# Reviewing a minibinder against Pantoea phospholipase D

The target is phospholipase D from Pantoea.

Target sequence: MMKKYIFAFILLLLNQPGVYAEVSISAGFSPGGTAQARVLQTINSAQLTADIAAYEFTSWPVADALAAAAYRGVAVRLVADAGANRQAWLPAHQLACAGIPVRLSSRYRIMHNKFIVTGNNLVETGSFNFTAAAANRNAENVVVINGDRAVTDEYQTEFNRLWDESVPLPCDRK

Starting binder sequence: MAEILKKFSKRLEAGDDIDKLRKEVAEYIEKNPDDDANSELKHFLKYLNAKYEEEQKKKGLKQ

In silico complex, binder last:
């Protein structure tokens, strides 16, 4: 191989602006608090959009983080399993009453997803249902993938598929 | 859902007396301040208290 090609290739790499962010991957676990920390940091760092697919959703720290993101102007959406979230005191209902678009999925025996995808190329996924038990009693894992556009687009497409087939949850103050 | 929250919510679904239920939830929180479920239980208690107040207004009960 000629020296000219190697030198030009090195100069091209050195002159690249930081526009393409490096992909970073981090993990979190329960017990120990790092799984919940990763979930909350993903929501707190969200920009443009934050789309959440959930099975059980009983965590008020996570609900409060979603409400705070909406207050910042992030477009928040939640699709949650209908059977696991039917009770009116659960966070999905309170988020709907706070003006966050919520839909309930009942097409499957269980819509068992627990992932977050954001407009700024964050994906959070793993075993962590959005519950106090997942934070404090269960053995859990999460992964956060930051800056992988291809994976983010795959999760965004799956969220949109779930969203489009799910039924809006209105605010019911009875 | 935490097991204790499941037990209390089943009683609400069964139509148990809301005044009794909210007092028992409040007592559990007080006696178990380090329970992992306390954030969930406090919000459930807030919901029960609002339901209780709504029932008292509809009944016109006075002190």
């Amino acid at each position: 191989m000629m020296k000219k090609y190697i030198f030009a290739f090195i100069l091209l790499l050195l002159n690249q602006p930081g526009v393409y962010a490096e992909v970073s991957i981090s993990a979190g676990f329960s017990p120990g608090g790092t799984a919940q920390a990763r979930v909350l940091q993903t929501i707190n760092s969200a920009q443009l959009t934050a789309d959440i697919a959930a099975y059980e959703f009983t965590s008020w720290p996570v609900a409060d983080a979603l409400a705070a993101a909406a207050y910042r102007g992030v477009a928040v959406r939640l699709v949650a399993d209908a059977g696991a979230n039917r009770q009116a005191w659960l966070p999905a209902h309170q988020l709907a009453c706070a003006g966050i678009p919520v839909r309930l999925s009942s097409r499957y025996r269980i819509m068992h997803n627990k992932f977050i995808v954001t407009g700024n190329n964050l994906v959070e996924t793993g075993s962590f249902n959005f519950t106090a038990a997942a934070a404090n009693r269960n053995a859990e894992n999460v992964v956060v993938i930051n800056g992988d556009r291809a994976v983010t687009d795959e999760y965004q497409t799956e969220f949109n598929r779930l969203w489009d087939e799910s039924v809006p949850l209105p605010c019911d103050r009875k | 859902m935490a097991e204790i929250l499941k037990k209390f919510s089943k009683r609400l679904e069964a139509g148990d007396d809301i005044d009794k239920l909210r007092k028992e939830v409040a007592e559990y929180i007080e006696k178990n301040p380090d329970d992992d479920a306390n954030s969930e239980l406090k919000h459930f208690l807030k919901y029960l208290n609002a339901k209780y107040e709504e029932e008292q207004k509809k009944k016109g009960l006075k002190q």

All structures and binding effects here are computed, not measured, and may be mistaken.

## Helix 3 and its neighbours, facing the target's Trp60

Step 1 combines Leu12 to Met, His43 to Val and Phe44 to Met. The takeaway: predicted binding deteriorates sharply. In the parent sequence, His43 rests against the target's Trp60 and Phe44 against its Trp89, while Leu12 has no steady contact. The variant cannot be placed reliably. Losing the rings that meet those tryptophans is a plausible cause, though no edit is isolated.

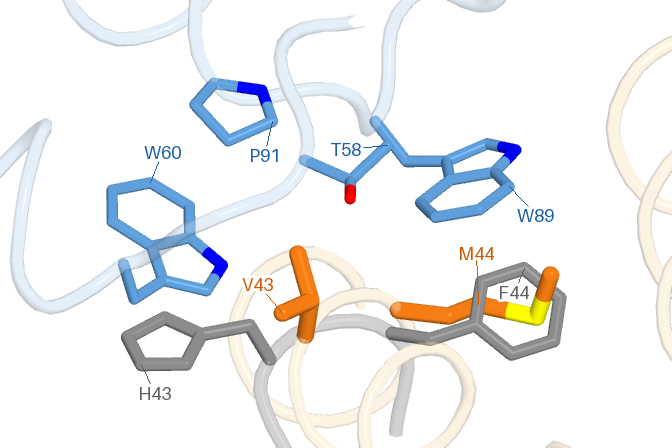
His43 to Val and Phe44 to Met near the target's Trp60 and Trp89, with old side chains gray, new ones orange and target residues blue. Only one of the repeated predictions is pictured each time, with dashes for its possible hydrogen bonds; the discussion ignores those that don't recur across predictions.

Should Ser39 to Phe be adopted in step 2, the target is predicted to be held far more weakly. The small serine only grazes the target's Trp60 and Pro61. With phenylalanine no dependable pose emerges, perhaps because the ring has no room.

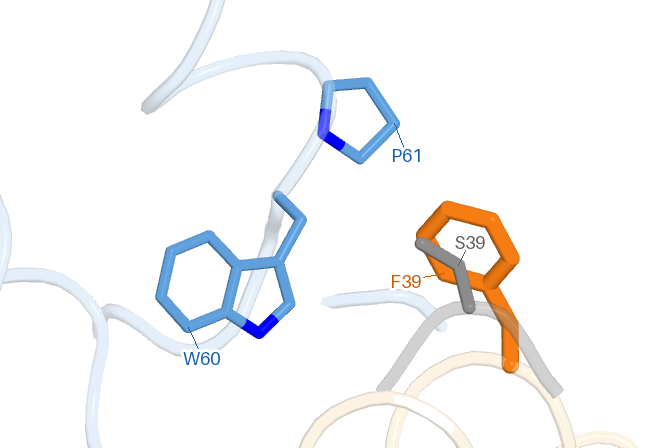
Ser39 to Phe beside the target's Trp60 and Pro61.

The Asp36 to Glu variant of step 3 is expected to bind on par with the parent sequence. Either acid reaches from this binder loop to touch the target's Asn136 and form a salt bridge with its Arg137. The longer glutamate also lies against the arginine, to no evident benefit, and Asp36 stays.

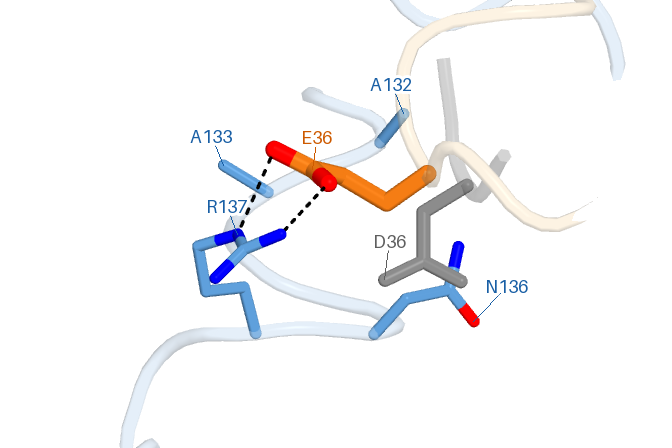
Asp36 to Glu by the target's Asn136 and Arg137.

In silico, step 4's Glu40 to Ile should lower affinity greatly. Glu40 sits against the target's Thr58 and Ala132, hydrogen bonding to the threonine and to the alanine's backbone. An isoleucine side chain cannot make these bonds, which may be why the variant finds no convincing placement.

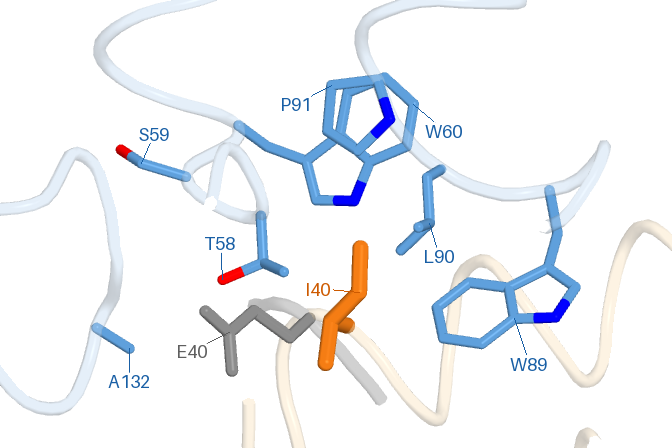
Glu40 to Ile among the target's Thr58, Trp60 and Ala132.

If step 5's Glu13 to Leu, Ala37 to Gly and Glu40 to Asp are applied, predicted binding falls steeply. The pose becomes uncertain, and each edit is a suspect. Leucine cannot keep Glu13's salt bridge to the target's Arg86 or its hydrogen bond to Gln87. Glycine may loosen helix 3 where Ala37 brushes the target's Ala132, and aspartate may lack Glu40's reach.

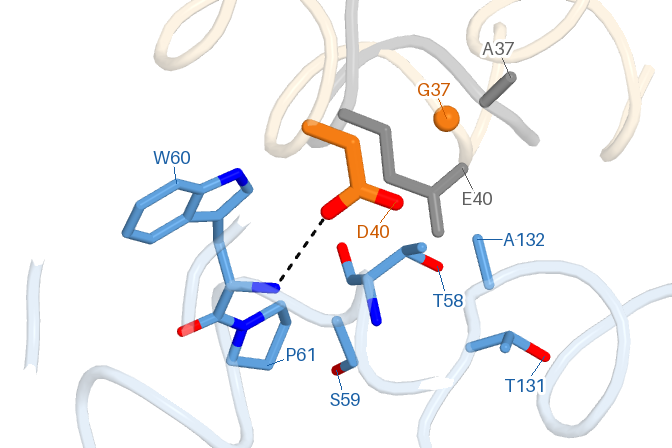
Glu40 to Asp and Ala37 to Gly near the target's Thr58 and Ala132.

Given Leu12 to Tyr, Asp36 to Val and Ser39 to Arg, the step 6 variant is expected to fall far short of the parent sequence. Its position on the target is unresolved. Valine removes the charge that pairs with the target's Arg137, and arginine again puts bulk at binder position 39, but the effects cannot be separated. The starting sequence remains the parent.

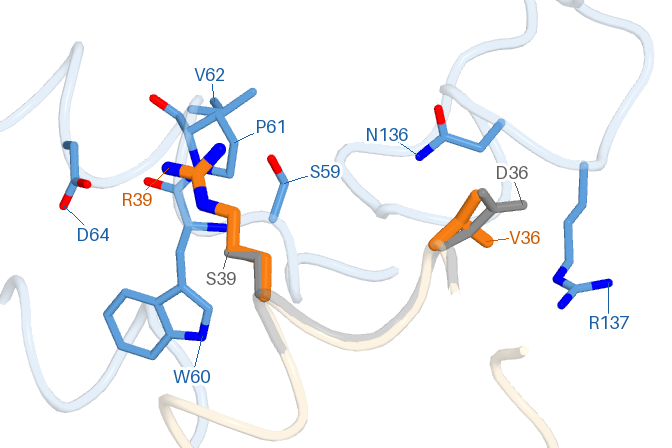
Asp36 to Val and Ser39 to Arg, laid onto the earlier pose, near the target's Trp60 and Arg137.

## Helix 1 and the edges of the interface

For step 7, Leu12 to Ile, the takeaway is that predicted binding holds steady. Isoleucine settles against the target's Trp89, where leucine has no steady contact. That added touch seems to count for little, and the edit is not kept.

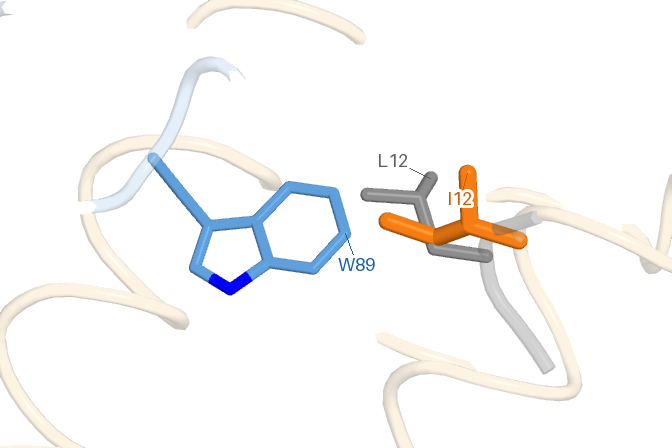
Leu12 to Ile next to the target's Trp89.

Should step 8's Ala2 to Glu, Asp36 to Glu and Ala50 to Tyr be adopted, the modelled hold on the target tightens. Neither alanine has a steady contact. Glu2 now joins Glu36 in pairing with the target's Arg137, while Tyr50 lies against the target's Arg173 and hydrogen bonds to the Lys174 backbone. The binder's Glu13 and Tyr47 gain packing on the target's Trp89 and Arg173, respectively, although Glu13 loses its hydrogen bond and Glu40 loses some of its contacts.

Asp36 to Glu is neutral alone, so the gain probably involves Glu2, Tyr50 or both. All three edits enter the parent sequence.

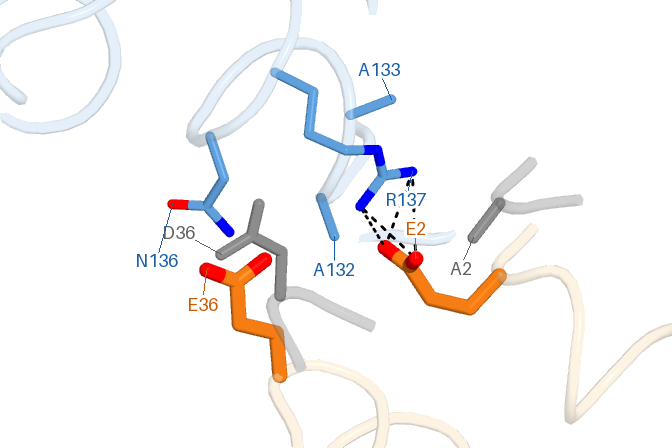
Asp36 to Glu and Ala2 to Glu around the target's Asn136 and Arg137.

The Leu5 to Val variant of step 9 is predicted to bind more strongly than the parent sequence. Leucine has no steady contact and valine only skims the target's Trp89, but the binder's Met1 now rests on that ring, while Tyr50 loses its hydrogen bond. The smaller side chain may let the binder's N-terminus settle closer. Val5 is carried forward.

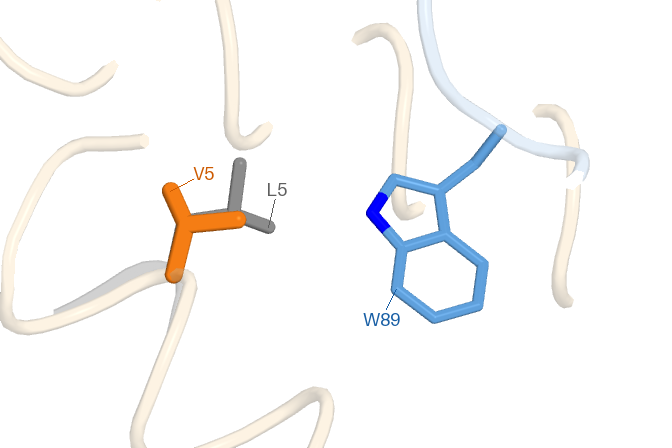
Leu5 to Val near the target's Trp89.

## The far end of helix 3

In silico, step 10's Phe44 to Ile, Tyr47 to Val and Tyr50 to Trp should reduce affinity severely. In the parent sequence these rings cover the target's Ala88, Trp89 and Arg173. The variant has no trustworthy pose. Smaller, branched side chains may leave gaps and suit the helix poorly, though Trp50 could share the blame.

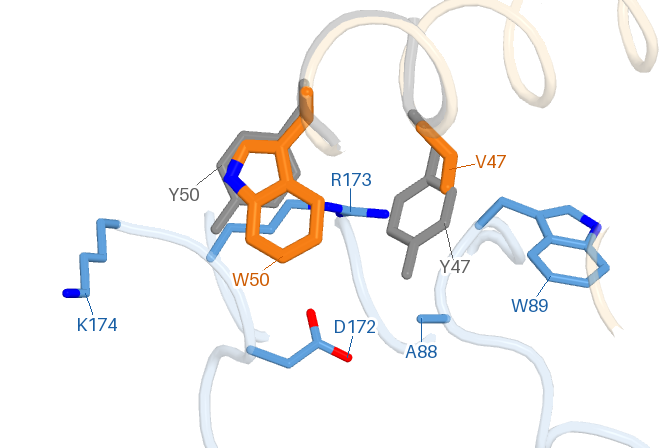
Tyr47 to Val and Tyr50 to Trp, laid onto the earlier pose, near the target's Ala88, Trp89 and Arg173.

If Glu55 to Gln is applied in step 11, computed binding stays flat. Neither side chain makes steady contact with the target, so this charge appears unimportant. The parent sequence is unchanged.

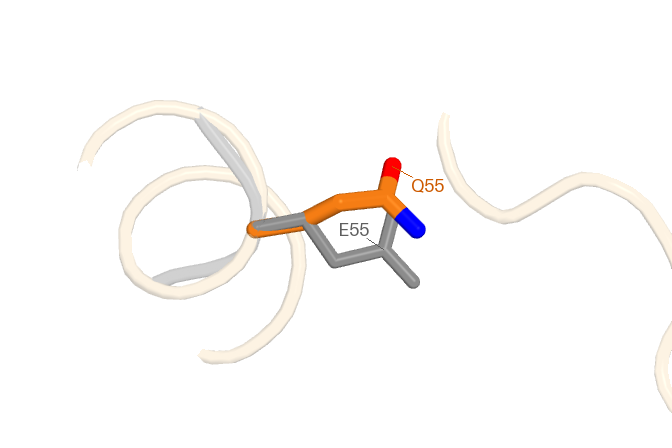
Glu55 to Gln, with no target residue close enough to draw.

## Around the target's Arg86 and Trp89

Given Glu13 to Gln, the step 12 variant is expected to bind far less well than the parent sequence. Glutamate forms a salt bridge with the target's Arg86 and leans on its Trp89. Glutamine gives up both for a hydrogen bond to the target's Gln87. The side chains are nearly the same size, which points to the lost charge.

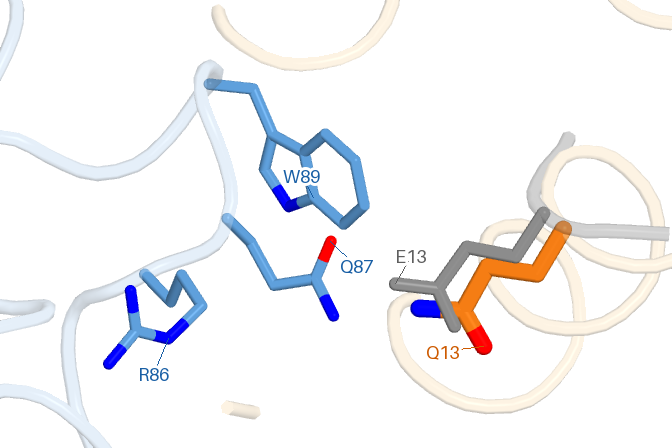
Glu13 to Gln beside the target's Arg86, Gln87 and Trp89.

Step 13 joins Glu2 to Asp, Leu12 to Glu and Glu13 to Gln. The takeaway: modelled binding deteriorates heavily, and no credible pose remains. Gln13 is costly enough alone, so little can be concluded about the others. Asp2 may fall short of the target's Arg137, and Glu12 puts a charge where leucine, in the current parent sequence, meets the target's Trp89.

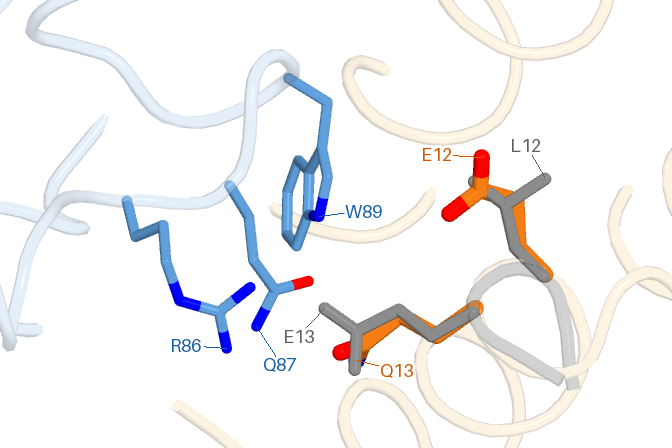
Glu13 to Gln and Leu12 to Glu near the target's Arg86, Gln87 and Trp89.

Should Phe44 to Leu be adopted in step 14, the predicted grip is much weaker. Leucine still touches the target's Trp89, but the surrounding contacts rearrange: the binder's Ser9 and Leu12 leave that ring as Val5 and His43 move onto it. Phenylalanine's flat face may seat the tryptophan in a way that leucine cannot. Phe44 stays.

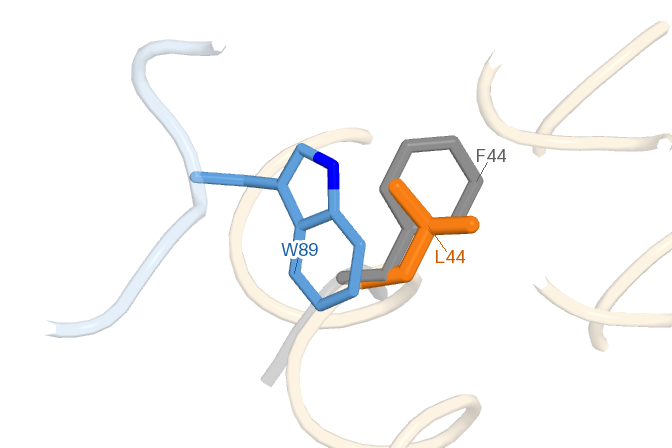
Phe44 to Leu against the target's Trp89.

The Glu13 to His variant of step 15 will presumably bind far more weakly than the parent sequence. Histidine keeps contact with the target's Trp89, but the salt bridge to its Arg86 disappears and the pose shifts. As with glutamine, the missing negative charge is a likely cause, and Glu13 is retained.

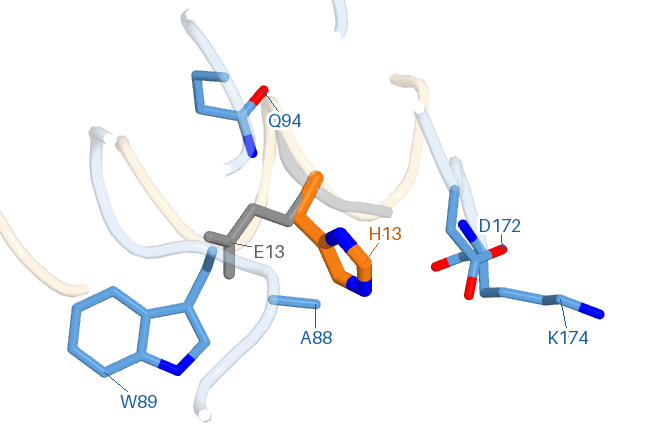
Glu13 to His near the target's Ala88 and Trp89, with the old binder laid onto the new pose.

In silico, step 16's Leu12 to Phe should raise affinity. Both side chains rest on the target's Trp89, so the partner is unchanged. The broader aromatic surface may simply fit the indole ring better. Phe12 is kept.

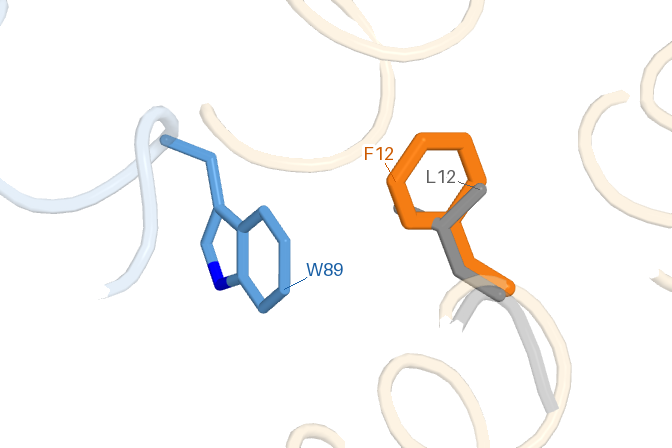
Leu12 to Phe against the target's Trp89.

## The assembled interface

The step 16 variant is the best design, with a confidently modelled interface and far better predicted binding than the start. It carries Ala2 to Glu, Leu5 to Val, Leu12 to Phe, Asp36 to Glu and Ala50 to Tyr.

Final binder sequence: MEEIVKKFSKRFEAGDDIDKLRKEVAEYIEKNPDDEANSELKHFLKYLNYKYEEEQKKKGLKQ

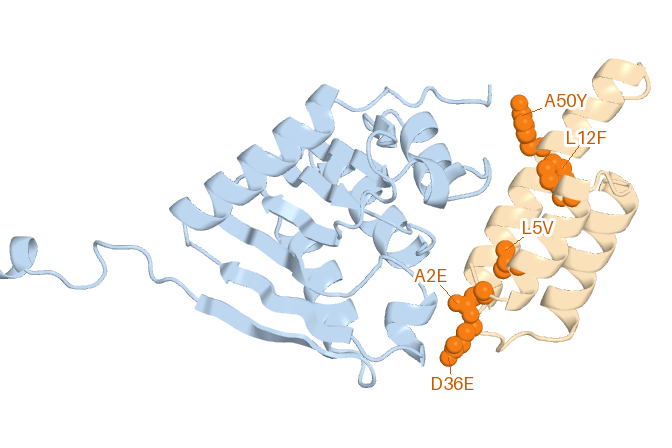
The final complex, with the target pale blue, the binder pale orange and side chains that differ from the start as orange spheres.

The predictions favor enclosing the target's Trp89, here with the binder's Met1, Ser9, Phe12, Glu13, Phe44 and Tyr47. Phenylalanine outperforms leucine at both 12 and 44, while the smaller valine is preferred at 5. The binder's Glu40 and His43 cover the target's Trp60, and Tyr50 meets its Arg173, although His43, Tyr47 and Tyr50 are never tested singly.

They also favor acids at binder positions 2 and 36, facing the target's Arg137, with aspartate or glutamate serving at 36. Glutamate is preferred at 13 and 40, though the reason is not settled: the final model shows neither Glu13's salt bridge nor Glu40's hydrogen bonds. The edits to avoid, by these predictions, are those that remove either glutamate, add bulk at 39 or replace the ring at 44 with an aliphatic side chain.